Side-chain preferences of a minibinder against a DUF4031 domain-containing protein

The target is a DUF4031 domain-containing protein, represented by a sequence that may be one domain of it: MTVFIDDMYRYAIGQFRGMQMSHMIADTDAELHALATLIGMKHEWYQGDHYDVPVARRDQALVFGAVAVTWRQCGAMRRRRQVEGRCGAPEEAVRWYAGWRRAQKISTGET

Its site mixes aromatic and aliphatic side chains with several arginines and lysines, spread over helices, strands and loops. The variants ranked here derive from this 89-residue minibinder: VKELNFSSLSNEELAEFIEYALESAPGIENEPEDYGPEEPSRAGKAMRRLRRLKKEFLRTGDPEEVLRLLEKNREVFAKAWEDFWKDRQ

Co-folded model of the target and the binder:
């Protein structure tokens, strides 16, 4: 049972309204909403599979047990949760995503 | 990592890149009015425009407006480009 937060805040794409944003995701919505509440995020800021957390609140999320991941790992884990119902281990995420993408191309006959 | 060159993408690759970038950005469509300062960011503006231009690109097959937007905002899309190609190699 874990919540994850990425490092999108480091990149230009993560800028939003003068803030630096990170994605926060979890294996379950219950875990995600609970930690979001602890760091002062409102439920209506939920984006369907994540919260966008400004960097000012990111350290608090880590104190409450969120696990730091890279932006690339987070993207893979979001897809894994969509497909398999859980984020999976961050260290496996990029390899899982590469395999999933190859399988999608094979099923469409592009090989 | 490949040198950033958006015009080198086929239409299929460009469609995949657009999806990748849009999925990776902050959630722009569902953000409340009281979520942070009012001043819009360059990245947020670029993402809103990209979402609109994606629809036209998919309908017509004409990449010109999307490529123009990406080129105007190279720094916004640079990390997405880097990671896009890492995931394919």
């Amino acid at each position: 049972m874990t919540v994850f937060i990425d490092d999108m805040y480091r990149y230009a794409i993560g800028q939003f309204r003068g803030m630096q944003m990170s994605h926060m995701i979890a294996d379950t919505d219950a875990e995600l909403h609970a930690l979001a509440t602890l760091i002062g995020m409102k439920h209506e800021w939920y984006q369907g599979d994540h919260y966008d957390v400004p960097v000012a609140r990111r350290d608090q999320a880590l104190v409450f047990g969120a696990v730091a991941v890279t932006w690339r790992q987070c993207g893979a884990m979001r897809r894994r949760r969509q497909v398999e119902g859980r984020c999976g281990a961050p260290e496996e995420a990029v390899r899982w995503y590469a395999g999933w993408r190859r399988a999608q191309k094979i099923s469409t006959g592009e090989t | 990592v490949k040198e950033l060159n958006f015009s080198s993408l086929s239409n299929e690759e460009l469609a995949e890149f657009i999806e990748y970038a849009l999925e990776s950005a902050p959630g722009i469509e569902n953000e409340p009015e009281d979520y942070g300062p009012e001043e819009p960011s360059r990245a947020g503006k670029a993402m809103r425009r990209l979402r609109r231009l994606k629809k036209e690109f998919l309908r017509t097959g004409d990449p010109e407006e999307v490529l123009r937007l990406l080129e105007k905002n190279r720094e916004v899309f640079a990390k997405a480009w880097e990671d896009f190609w890492k995931d394919r190699q």

The binder initially meets the site through helix 1, the long loop after it, and helices 2 and 4. All structures come from modelling, and effects on binding are computed from them rather than measured. Each round alters the working design, meaning the best variant so far. Substitutions are always in the binder, and target residues are identified as such.

Round 1 applies Pro26Gly + Tyr35Leu + Lys79Glu, which is predicted to weaken binding greatly. Beforehand, Pro26 rests against target Met8, Gly14 and Met21, Tyr35 sits among aromatics and methionines, and Lys79 lies against target Tyr11 and Trp71. The variant cannot be placed reliably, and the three effects are inseparable here.

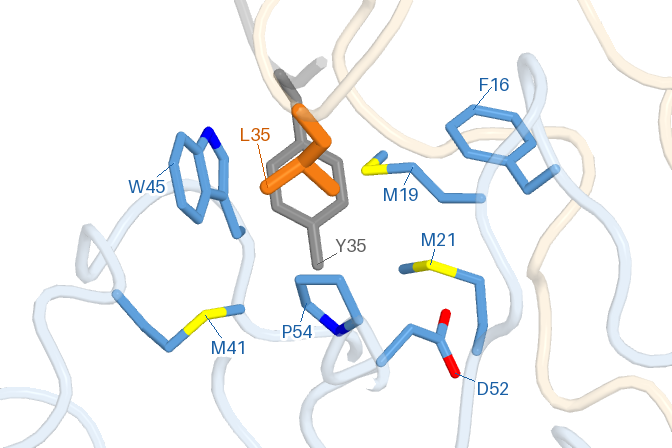
Tyr35Leu near target Phe16, Met21, Trp45 and Asp52, with the old side chain gray, the new one orange and target residues blue. Throughout, dashed lines are the polar contacts of just the one model drawn; the discussion ignores those that don't recur across predictions.

In round 2, Asn30Ser + Gly36Glu + Glu75Phe underperforms severely in silico. The original residues only graze the target, and no dependable complex emerges, so the contacts do not explain the loss.

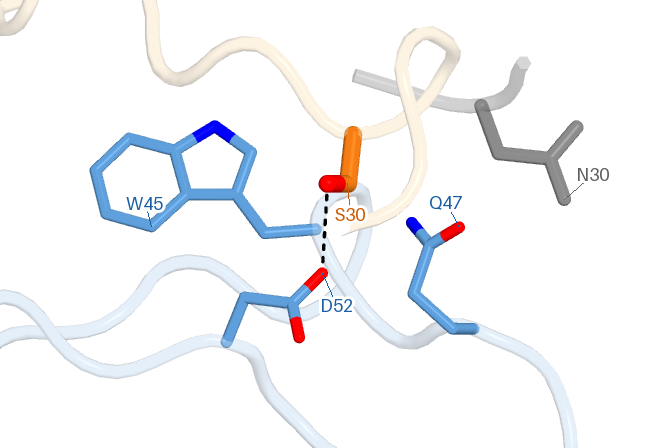
Asn30Ser beside target Trp45, Gln47 and Asp52.

Gly44Glu, in round 3, leaves predicted binding about the same. This helix 2 position goes from skimming target Gln15 to packing against target Phe16 and forming a salt bridge with target Arg17. However, binder Arg48 now lies near that arginine, and binder Asp87 loses a backbone hydrogen bond, possibly offsetting the gain. The substitution is not kept.

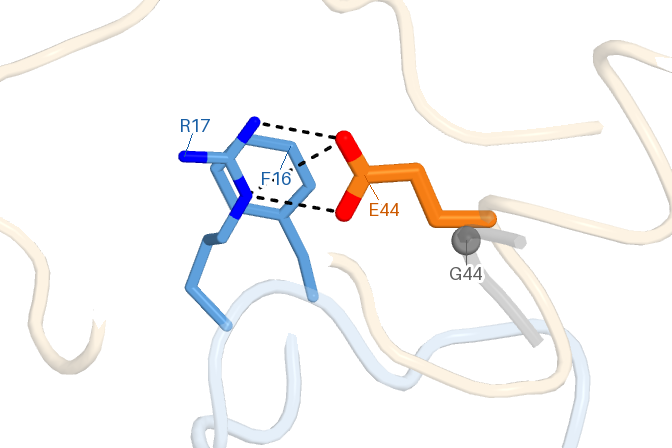
Gly44Glu with target Phe16 and Arg17.

Round 4 tests Tyr35Leu alone, and the modelled interface deteriorates. The loop tyrosine nestles among target Phe16, Met21, Met41 and Trp45 and hydrogen bonds to the backbone of target Asp52, whereas leucine holds no lasting contact. Hydrophobicity alone seems insufficient without the ring's reach or its hydroxyl.

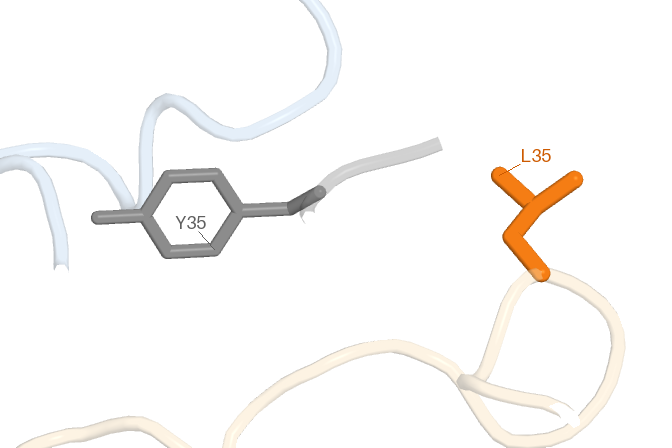
Tyr35Leu, with the old binder laid onto the new pose and no target residue close enough to draw.

Glu23Leu is expected to reduce affinity in round 5. The helix 1 glutamate forms a salt bridge with target Arg79 and a backbone hydrogen bond with target Arg78. The variant's placement is uncertain, but leucine cannot pair with a charge and probably suits this basic patch poorly.

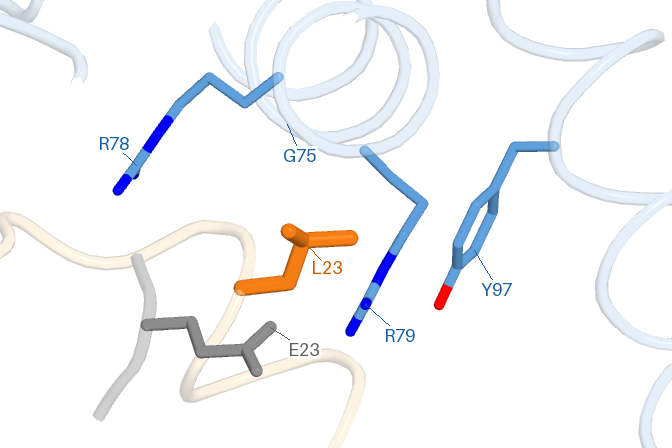
Glu23Leu near target Gly75, Arg78, Arg79 and Tyr97.

With Glu31Leu + Lys79Arg + Asp87Glu in round 6, the modelled interface deteriorates sharply. Glu31 originally touches target Phe16, while Asp87 in helix 4 pairs with target Arg72 and also meets target Tyr97 and Arg101. Although positions 79 and 87 keep their charges, no convincing arrangement results, and no single substitution can be blamed.

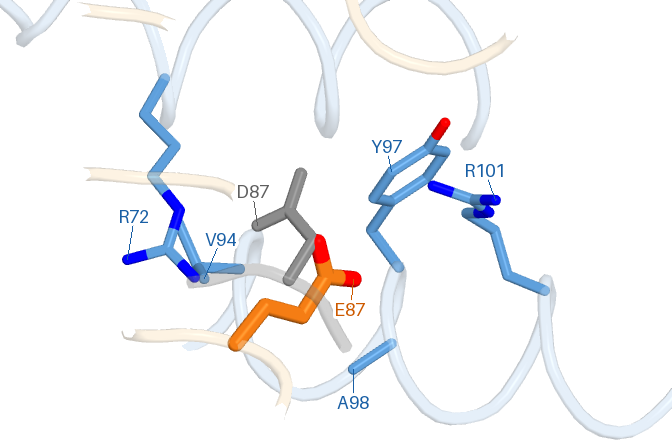
Asp87Glu among target Arg72, Tyr97 and Arg101.

Round 7 combines Glu39Asp + Lys79Tyr + Arg88Ile and is predicted to weaken binding substantially. Glu39 is peripheral, Lys79 adjoins target aromatics, and Arg88 sits against the like-charged target Arg101. Any relief of that repulsion appears outweighed, though the new contacts cannot be established.

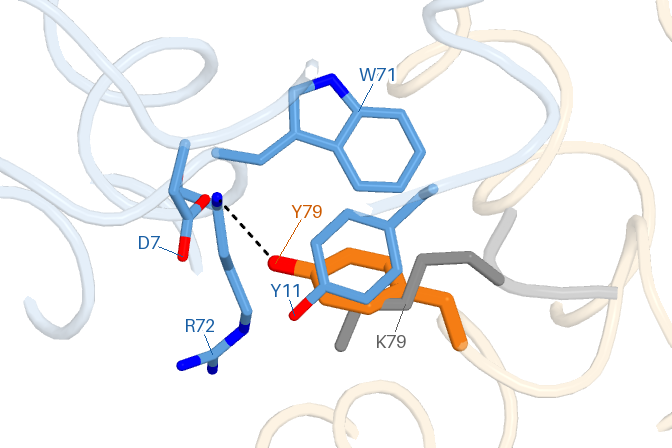
Lys79Tyr near target Tyr11, Trp71 and Arg72.

Met47Phe, the substitution of round 8, underperforms in silico. Methionine in helix 2 leans on target Ile13. The variant has no well-defined docking, but a rigid ring may fit this spot less readily than a flexible chain.

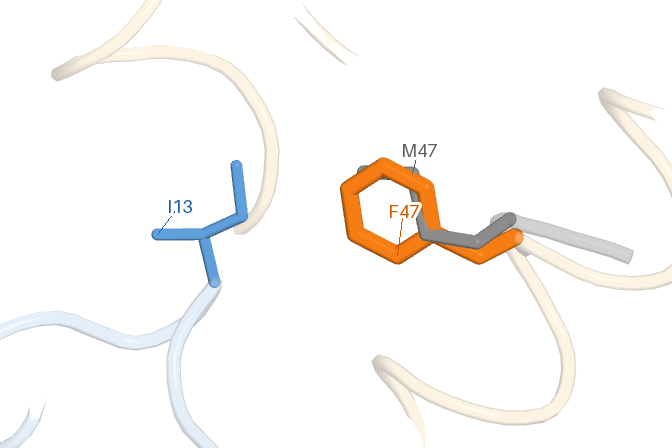
Met47Phe beside target Ile13.

In round 9, Glu75Asp + Lys79Tyr + Asp83Asn is expected to reduce affinity. All three lie in helix 4, where Asp83 rests against target Arg72. Neutralizing that aspartate or replacing the lysine could be costly, but the modelled complex is too uncertain to tell.

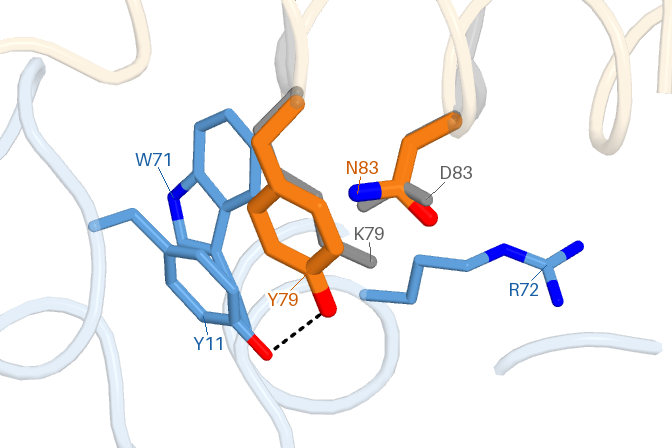
Lys79Tyr + Asp83Asn with target Tyr11, Trp71 and Arg72.

Round 10 applies Glu38Gly, which is predicted to strengthen binding and enters the working design. The loop glutamate has no stable contact, and glycine only brushes target Arg17. Meanwhile, Glu16 loses its salt bridge to target Lys105, and Pro37 its packing against target Arg17. The contacts do not account for the gain, which may reflect greater backbone freedom.

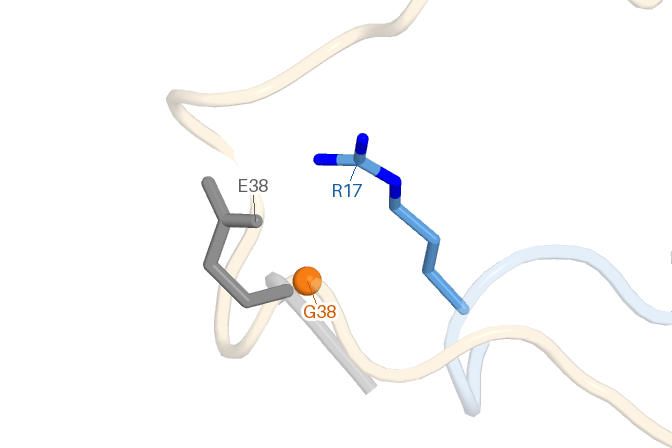
Glu38Gly beside target Arg17.

Gly38Ser + Ala43Val + Asp87Trp underperforms by a wide margin in silico in round 11. It replaces the new glycine, adds bulk against target Ile13 and removes the charge that pairs with target Arg72. Each could contribute, and the variant's geometry remains unresolved.

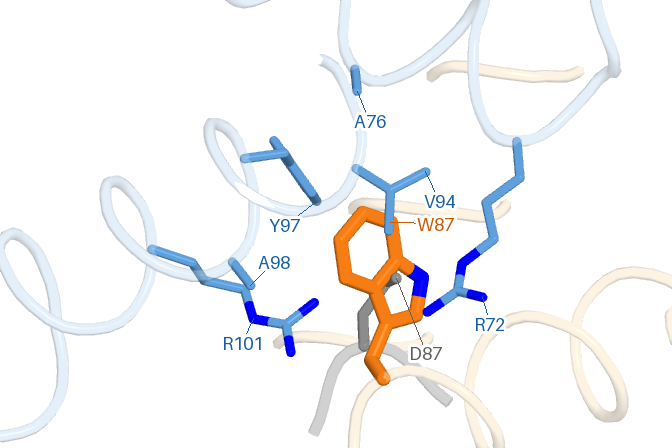
Asp87Trp among target Arg72, Tyr97 and Arg101.

With Ser24Met + Pro26Ser + Val76Leu in round 12, the modelled interface improves, and all three are carried forward. Met24 keeps the contacts with target Trp71 and reaches target Gly75, while Leu76 covers target Ala12 as well as Ile13. Ser26 trades proline's packing for backbone hydrogen bonds with target His23 and His50 and a hydrogen bond to target Arg78. Unlike proline, it has a backbone NH to donate, which may help.

Elsewhere, binder Ala25 and Gly27 lose backbone hydrogen bonds, while binder Tyr20, Asn30 and Asp34 gain contacts with target Tyr97, Gln47 and Trp45, respectively. The credit belongs to the set as a whole.

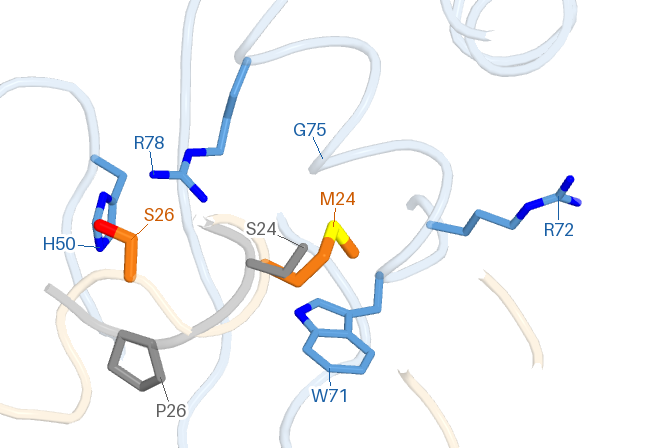
Ser24Met + Pro26Ser near target His50, Trp71, Gly75 and Arg78, with the old binder laid onto the new pose.

Round 13 isolates Lys79Glu, which is expected to reduce affinity greatly. Glutamate lies against target Tyr11 and Trp71 just as lysine does, so lost contacts are not the explanation. Charge is a plausible cause, since aromatic faces generally favor cations over anions.

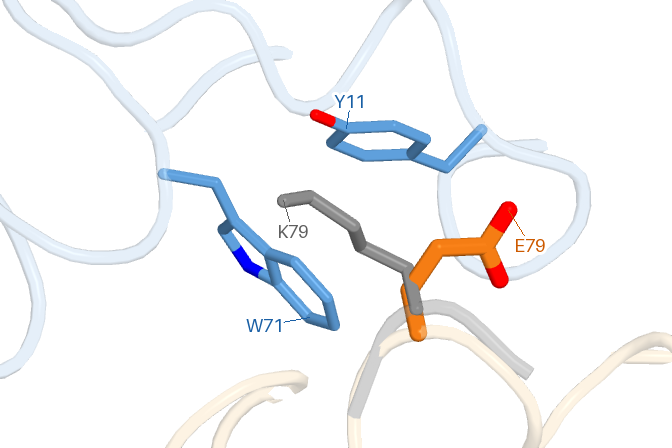
Lys79Glu with target Tyr11 and Trp71.

Glu16Asp + Glu31Gln + Asp87Arg follows in round 14 and is predicted to weaken binding severely. Glu16 makes only marginal contact here and Glu31 touches target Phe16, while Asp87 pairs with target Arg72. Reversing that charge near target Arg72 and Arg101 could cause repulsion, but no trustworthy structure confirms it.

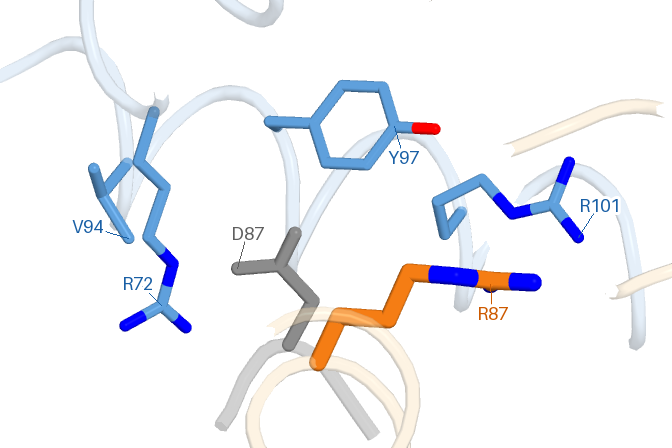
Asp87Arg among target Arg72, Tyr97 and Arg101.

In round 15, Met24Arg + Ser26Ala + Lys86Glu outperforms the working design in silico and replaces it. Arg24 preserves methionine's contacts with target Trp71 and Gly75. Ala26 gives up the bond to target Arg78 but retains the backbone bonds, suggesting that the hydroxyl is dispensable. Glu86 keeps lysine's contacts with target Arg72 without the like charge, a plausible benefit that is not tested alone.

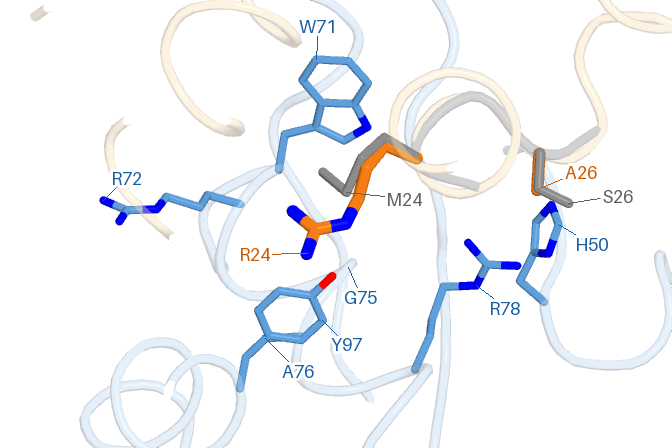
Met24Arg + Ser26Ala near target His50, Trp71, Gly75 and Arg78.

Round 16 introduces Ala25Val + Pro40Ile + Arg88Gly, and the modelled interface deteriorates drastically. The original residues rest against target Ile13, Arg17 and Arg101, respectively. Crowding, a looser loop and lost packing are all possible, as the variant adopts no clear binding mode.

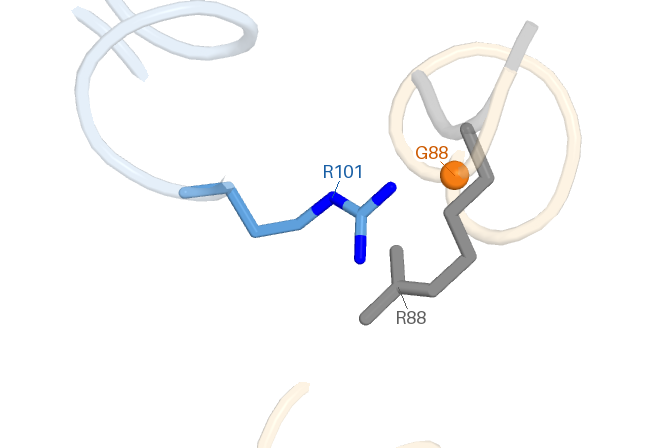
Arg88Gly beside target Arg101, with the variant laid onto the earlier design's pose.

Asp34Leu, in round 17, is expected to reduce affinity sharply. The loop aspartate forms a salt bridge with target Lys42 and both touches and hydrogen bonds to target Trp45. Leucine can supply neither polar interaction, which probably explains the loss, although its own position is uncertain.

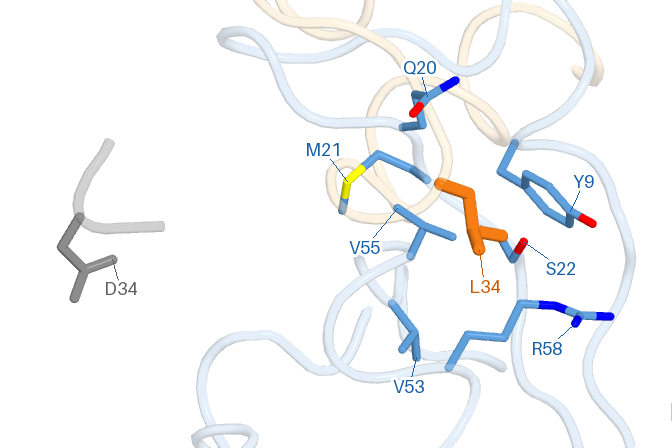
Asp34Leu, with the variant laid onto the earlier design's pose and target Tyr9, Met21, Val53 and Arg58 among the residues drawn.

The best design overall is that of round 15, which far outperforms the start in silico and differs from it by Ser24Arg + Pro26Ala + Glu38Gly + Val76Leu + Lys86Glu. Its modelled interface is well defined, and its sequence is: VKELNFSSLSNEELAEFIEYALERAAGIENEPEDYGPGEPSRAGKAMRRLRRLKKEFLRTGDPEEVLRLLEKNRELFAKAWEDFWEDRQ

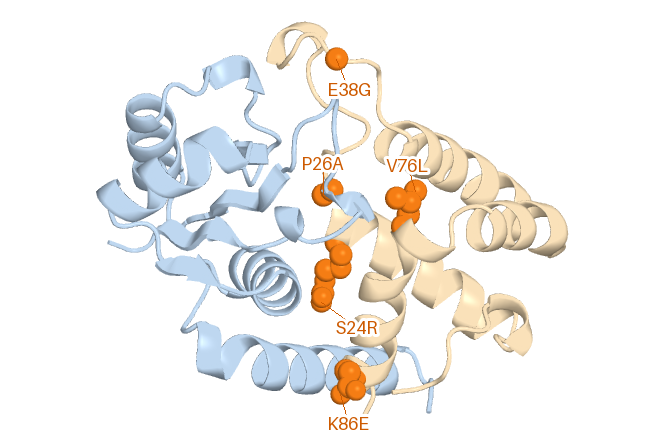
The final complex, with the target pale blue, the binder pale orange and side chains that differ from the start as orange spheres.

For this target, the predictions favor a binder with tyrosine at 35 in the aromatic and methionine pocket, acidic residues at 23 and 34 facing target Arg79 and Lys42, lysine at 79 against target Tyr11 and Trp71, methionine at 47 on target Ile13, and glycine at loop position 38. Combined substitutions give less direct support to a long side chain at 24, a small residue with a backbone NH at 26, leucine at 76, and acidic residues at 83, 86 and 87 around target Arg72. The changes to avoid, on these predictions, are leucine at 23, 34 or 35, phenylalanine at 47 and a negative charge at 79.